A binder at this site on holo-[acyl-carrier-protein] synthase from a Clostridiaceae bacterium faces a mixed chemical problem. Exposed strand backbone offers hydrogen bonds, while the neighbouring helix and loops interleave hydrophobic side chains with polar and charged ones. All structures and binding outcomes described here were computed, not measured.

Target sequence: MKVYTGTDIVQVSRIKNAIMTSKESFLDKVYTKKEQDYCNSKRAHMYESYAARFAVKEAVSKALGTGIGSDVGLLDVEVVNGERGKPNLILRGKAMELYNSLNIFSSDISISHTSENAIAFVVMIGE

Starting nanobody: QVQLQESGGGLVQAGGSLRLSCAASGSFYGPEASGWYRQAPGKEREFVATITSGGSTKYADSVKGRFTISRDNAKNTVYLQMNSLKPEDTAVYYCAVIVRLSPNSTIKAEYWGQGTQVTVSS

The predicted pose of the binder on its target:
Amino acid sequence: MKVYTGTDIVQVSRIKNAIMTSKESFLDKVYTKKEQDYCNSKRAHMYESYAARFAVKEAVSKALGTGIGSDVGLLDVEVVNGERGKPNLILRGKAMELYNSLNIFSSDISISHTSENAIAFVVMIGE
Amino acid sequence: QVQLQESGGGLVQAGGSLRLSCAASGSFYGPEASGWYRQAPGKEREFVATITSGGSTKYADSVKGRFTISRDNAKNTVYLQMNSLKPEDTAVYYCAVIVRLSPNSTIKAEYWGQGTQVTVSS
Repeated sequence: MKVYTGTDIVQVSRIKNAIMTSKESFLDKVYTKKEQDYCNSKRAHMYESYAARFAVKEAVSKALGTGIGSDVGLLDVEVVNGERGKPNLILRGKAMELYNSLNIFSSDISISHTSENAIAFVVMIGE
Repeated sequence: QVQLQESGGGLVQAGGSLRLSCAASGSFYGPEASGWYRQAPGKEREFVATITSGGSTKYADSVKGRFTISRDNAKNTVYLQMNSLKPEDTAVYYCAVIVRLSPNSTIKAEYWGQGTQVTVSS
């Protein structure tokens, strides 16, 4: 039995600055349209929501053993809200392939944030 | 791994009908959602229809009343019944599913088929 973990802390201000500087260019490279629609609906808290999703993408890539790069892209990991607002993930592309290769039988995520920072934690258990 | 196989495409005259099938094989836990998408030449892929594990359906406005999505869980197959076909429905139709690869996971995977051509002549 093997345990794979990833965590990431993201400053909300860094995400806000990236969005304000690069606008659609940054958003479209990092977030799906569904993620953007959700985050934008949070109005005053939208940058916290964007930072949280960025942290999830980074944490997942670390749990898969690569980090964000040529193997796992930011759009390979989509955060969706399940029933009762619980976060769920949809994996695509190389992230999905790596997940499959680890023979994972249980996994979960946790997200928390303040106005200043967002943190994501990922656990995957395989074999 | 999950593999999807579409079938049922072809050439049909306007006003005709076709039934597309998408059979899923491999190791997975119940599709959370299944759907059909289409891509016409020179256009982006667009949503056509989805069905959730609970049986809820959703359709693009352009196909409401003409297309019906359904599922046979025993065969791991999702269907798209297409009636009153129009030349505008001409496209490659893709099946997609969202599945869990393990029983206790909030992490899901999205799989796509290779597509099947539907051509509606006037």

Numbering is sequential along each chain, not an antibody scheme. The nanobody met the target through its CDR3 loop, where every change lay. Each trial was compared with the template, the best design up to that point.

## Trial 1: I107N

I107N appeared to compromise predicted binding. Binder Ile107 had rested against target Leu89, Leu91, Tyr99 and Ser107, and the variant could not be placed reliably. A polar amide probably suited this largely hydrophobic patch poorly.

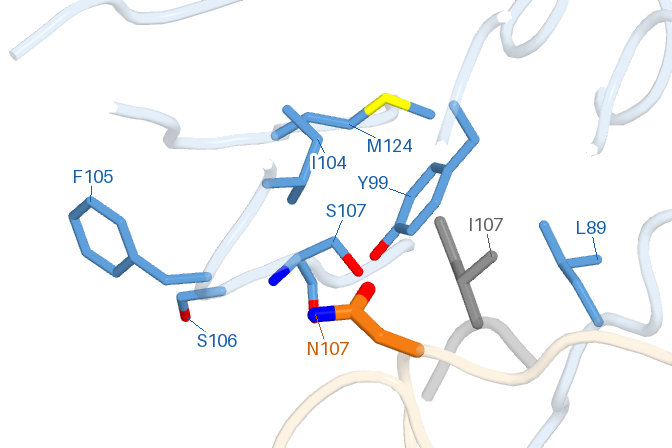
I107N laid onto the template's pose near target Leu89, Tyr99 and Met124, with the old side chain gray, the new one orange and target residues blue. Throughout, dashed lines are the polar contacts of just the one model drawn; the description keeps to bonds found in a majority of the models.

## Trial 2: P103S

The binding outlook for P103S was likely negative. Binder Pro103 had only grazed target Phe105, yet the serine variant had no dependable pose. So small a contact did not explain the result; proline's rigid ring may have helped shape the loop.

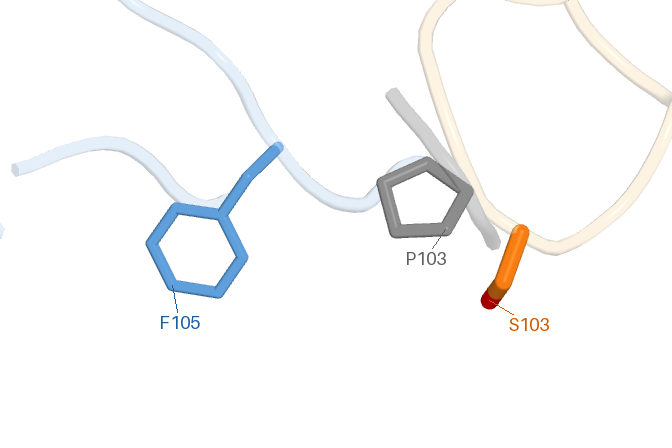
P103S beside target Phe105.

## Trial 3: T106V+A109V

The predicted effect of T106V+A109V on binding was favorable. Binder Val106 gave up threonine's hydrogen bond to target Asp108 and instead lay against Asn88 and Asp108, keeping the backbone pairing with Leu89 and adding a backbone hydrogen bond to Ser107. Binder Val109 extended alanine's contact with target Met96 to Tyr99, and binder Ile98 came to rest on target Ile90.

Valine favors strand geometry and offers nonpolar surface, either of which could have helped, but neither change was isolated. The double variant became the template.

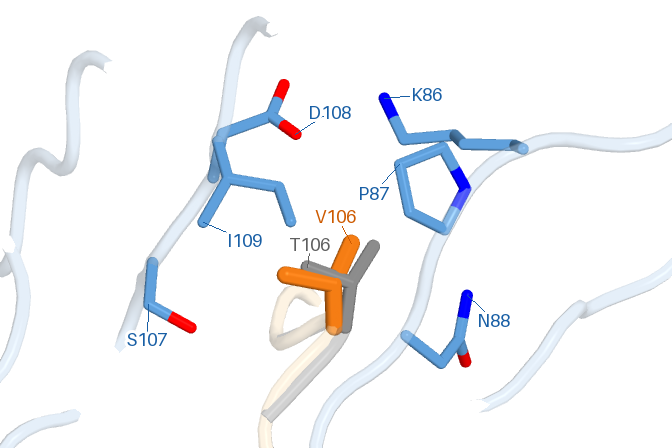
T106V near target Asn88, Ser107 and Asp108.

## Trial 4: K108I

With K108I, modelled binding weakened sharply. Like lysine, binder Ile108 touched target Asn88 and Ile90, but it held backbone hydrogen bonds only to Leu89, losing the pairing with Leu91. Binder Ile98, Val106 and Ile107 each shed a contact too. A branched side chain may have disturbed the fit between the strands.

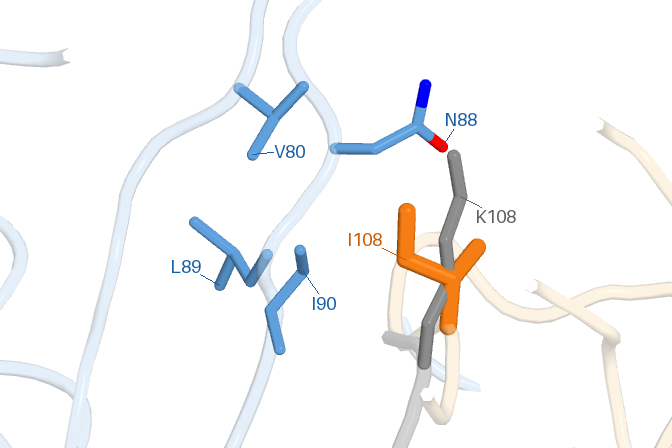
K108I near target Asn88, Leu89 and Ile90.

## Trial 5: V106M+V109I

When V106M+V109I was introduced, the predicted complex was much weaker. Binder Val106 had sat against target Asn88 and Asp108, and binder Val109 against target Met96 and Tyr99; no reliable pose remained. Both replacements were larger, which suggested crowding, although either could have been responsible.

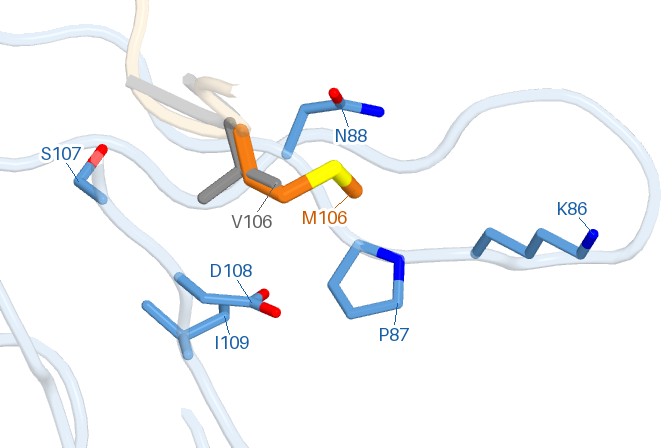
V106M near target Lys86, Asn88 and Asp108.

## Trial 6: I107Y

Carrying I107Y, the binder was expected to bind far worse than the template. Binder Ile107 now nestled among target Leu89, Leu91, Tyr99, Ser107 and Met124, whereas the tyrosine variant had no credible placement. A broad ring with a hydroxyl was probably a poor match for that pocket.

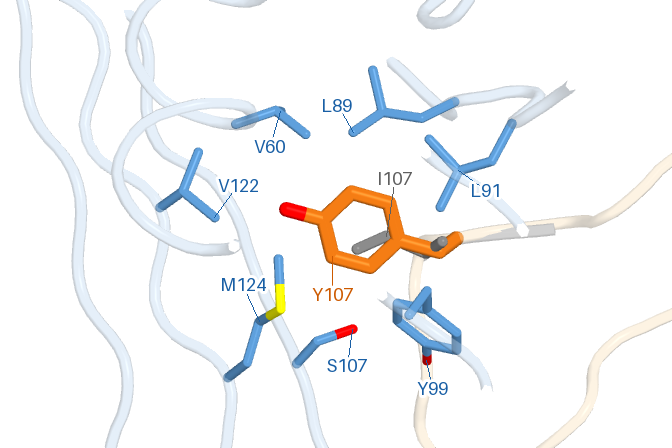
I107Y among target Leu89, Leu91, Tyr99 and Met124.

## Trial 7: Y111T

Y111T appeared to compromise predicted binding severely. Binder Tyr111 had leaned on target Met96 and hydrogen-bonded to Asn100, both in a helix, and the variant's pose was uncertain. Threonine retained a hydroxyl but presumably lacked the reach and the aromatic face to engage those residues.

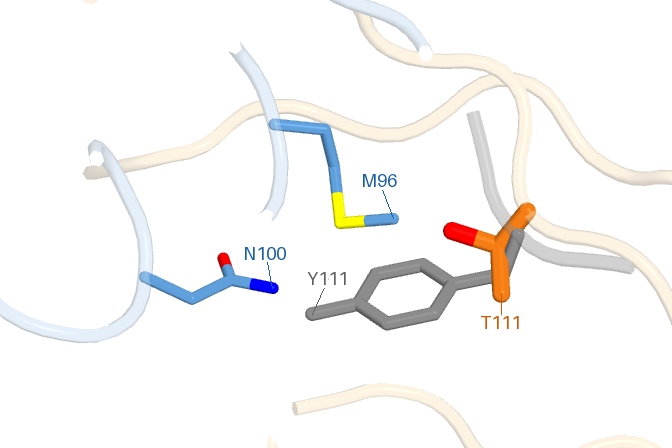
Y111T laid onto the template's pose beside target Met96 and Asn100.

## Trial 8: I107L

For I107L, the predicted binding outlook was strongly negative. Leucine matches isoleucine in size and hydrophobicity, yet no convincing pose emerged with it in place of binder Ile107. Together with the asparagine and tyrosine results, this suggested that the pocket around target Leu89, Leu91 and Tyr99 selected for shape as well as nonpolar character.

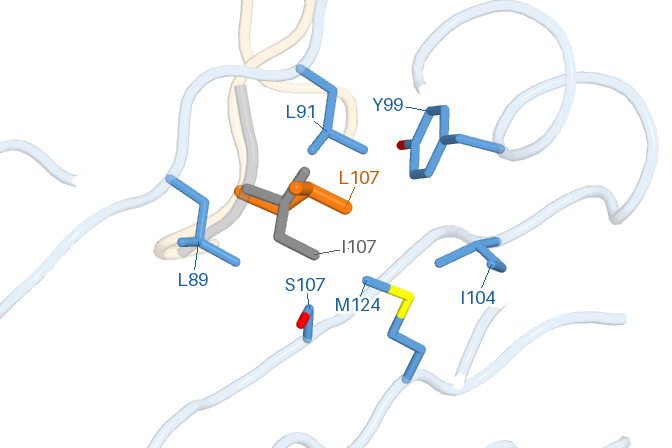
I107L among target Leu89, Leu91, Tyr99 and Met124.

## Trial 9: S102Y+N104I

The computed effect of S102Y+N104I on binding was highly detrimental. Binder Ser102 had touched target Phe105 and hydrogen-bonded to its backbone, while binder Asn104 had made backbone hydrogen bonds with target Ser106 and Ser107. The variant could not be positioned with confidence. Two bulkier, more hydrophobic residues may have distorted the loop, but their effects were not separable.

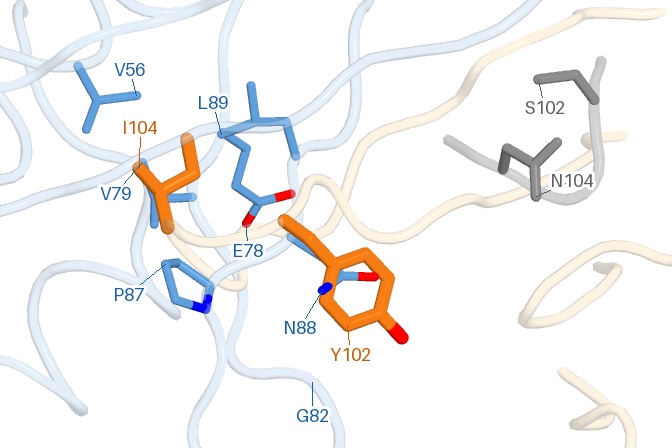
S102Y+N104I laid onto the template's pose, with target Pro87, Asn88 and Leu89 among the residues drawn.

## Trial 10: V106T+I107L

With V106T+I107L, predicted binding fell steeply. No trustworthy pose replaced the contacts of binder Val106 with target Asn88 and Asp108, or those of binder Ile107 in its pocket. Because I107L alone had been similarly damaging, the trial said little about restoring threonine at binder position 106.

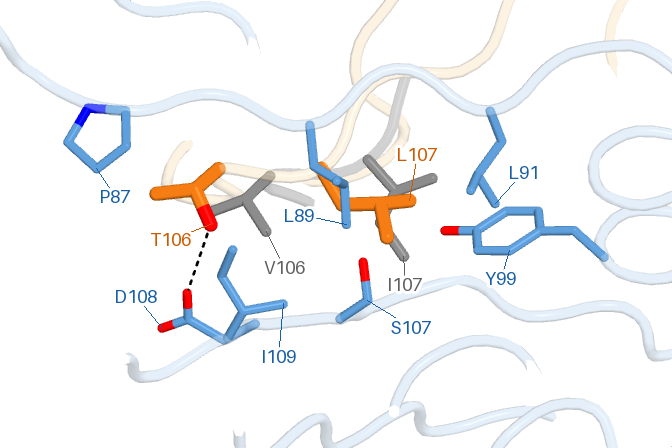
V106T+I107L near target Leu89, Leu91, Tyr99 and Asp108.

## Trial 11: E110Q

Introducing E110Q made the modelled complex far weaker. Binder Glu110 had formed a salt bridge with target Arg92 and paired its backbone with Leu91; the glutamine variant had no well-defined pose. Since glutamine keeps nearly the same shape, the missing negative charge was the likeliest cause.

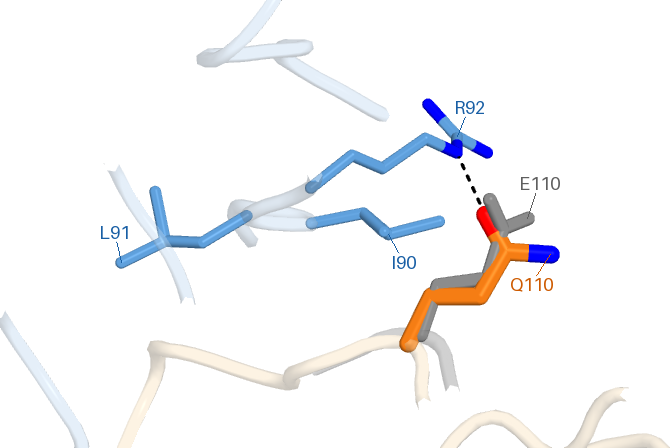
E110Q beside target Ile90, Leu91 and Arg92.

## Trial 12: N104H

Carrying N104H, the binder was predicted to bind about as well as the template. Binder Asn104 had touched target Ser106 and made backbone hydrogen bonds with Ser106 and Ser107, whereas His104 only brushed Ser107. Those bonds therefore seemed dispensable, at least with histidine present. The template kept asparagine.

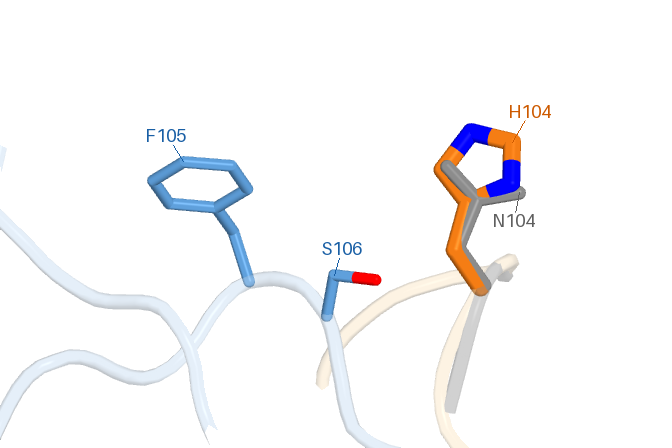
N104H beside target Phe105 and Ser106.

## Trial 13: S102R

S102R appeared to boost predicted binding. Binder Arg102 stayed against target Phe105 and exchanged serine's hydrogen bond to that residue's backbone for a salt bridge with Glu127. Elsewhere, binder Ser105 lost its hydrogen bond to target Ser107, and binder Val106 its contact with target Asn88. Arginine's reach and polar tip plausibly outweighed those losses, and the variant became the template.

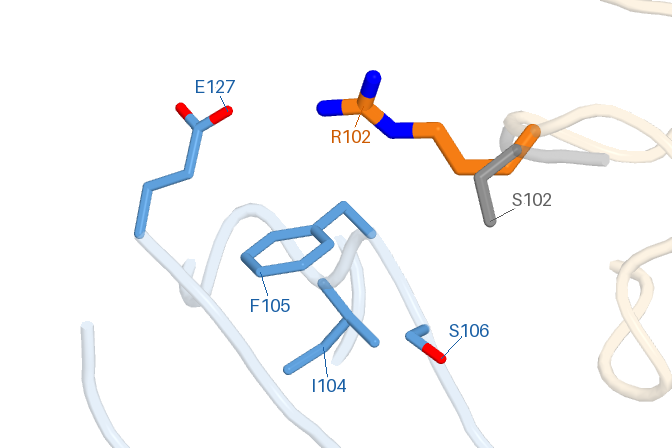
S102R near target Ile104, Phe105 and Glu127.

## Trial 14: K108M

The binding outlook for K108M was likely positive. Binder Met108 preserved the backbone hydrogen bonds to target Leu89 and Leu91 and the contact with Ile90, although it no longer touched Asn88. No new contact explained the gain. Methionine is unbranched and flexible like lysine but uncharged, which may have suited the nonpolar surface of target Ile90. This change was carried forward.

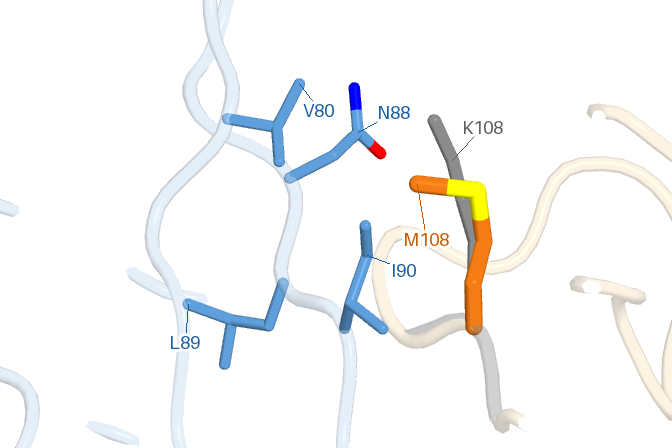
K108M near target Asn88, Leu89 and Ile90.

## Trial 15: E110W

The predicted effect of E110W on binding was strongly detrimental. Binder Trp110 kept the backbone pairing with target Leu91 and lay against Arg92 and, newly, Ile90, but the salt bridge to Arg92 was gone. Added surface apparently could not replace the charge, in agreement with the glutamine result.

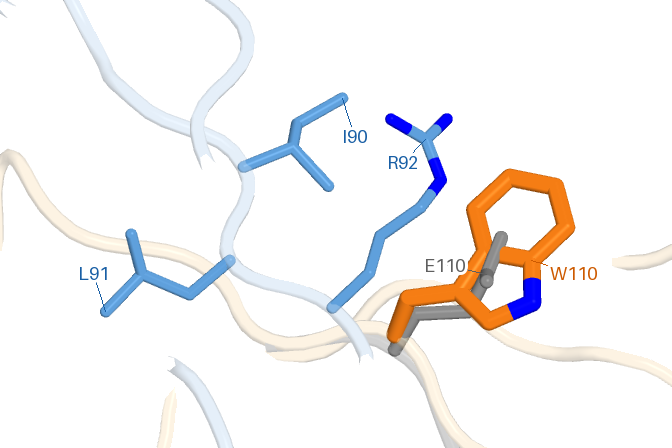
E110W beside target Ile90, Leu91 and Arg92.

## Trial 16: M108L

With M108L, computed binding weakened greatly. Binder Leu108 showed the same backbone bonds to target Leu89 and Leu91 and the same contact with Ile90 as methionine, so the contacts did not account for the drop. Across the four residues seen here, branching seemed to be the liability: isoleucine and leucine fared poorly against lysine and methionine, respectively.

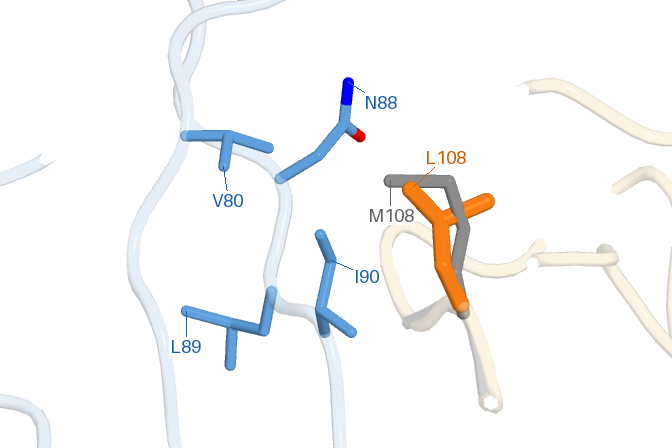
M108L near target Asn88, Leu89 and Ile90.

## Final design

The best design overall came from trial 14 and carried S102R+T106V+K108M+A109V. It was predicted to bind far better than the starting nanobody, with a confidently modelled interface. In this final model, binder Arg102 lay against target Phe105 and hydrogen-bonded to the backbone of Ile104. The salt bridge to target Glu127 was absent, leaving its role uncertain.

Final sequence: QVQLQESGGGLVQAGGSLRLSCAASGSFYGPEASGWYRQAPGKEREFVATITSGGSTKYADSVKGRFTISRDNAKNTVYLQMNSLKPEDTAVYYCAVIVRLRPNSVIMVEYWGQGTQVTVSS

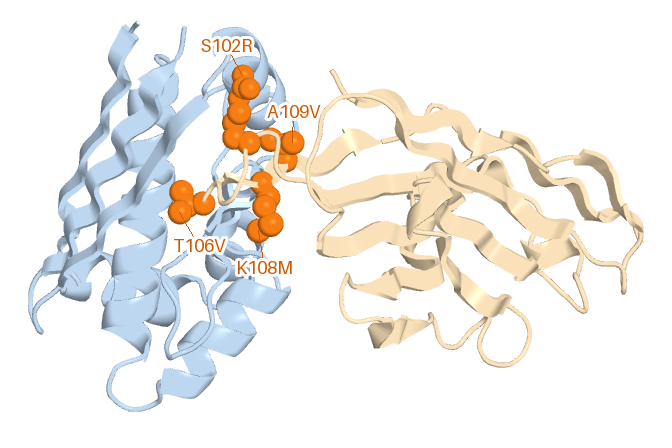
The whole final complex, with the target pale blue, the binder pale orange and side chains that differ from the start shown as orange spheres.

## What the target wants

The predictions favored a CDR3 that ran alongside the target strand, with binder positions 106, 108 and 110 pairing their backbone with target Leu89 and Leu91. Along that stretch, they favored isoleucine at binder 107 for the pocket lined by target Leu91, Tyr99 and Met124, unbranched methionine at binder 108 over target Ile90, and negatively charged glutamate at binder 110 opposite target Arg92. Compact valines at binder 106 and 109 were favored as a pair.

On the flanks, the preferred residues were tyrosine at binder 111 facing target Asn100, arginine at binder 102 beside target Phe105, and proline at binder 103, possibly for loop shape. Binder 104 accepted asparagine or histidine.

The predictions argued against polar, aromatic or even isomeric replacements at binder 107, branched side chains at 108, loss of charge at 110 and a short residue at 111. Enlarging 106 and 109 together was also disfavored, as was combining tyrosine at 102 with isoleucine at 104.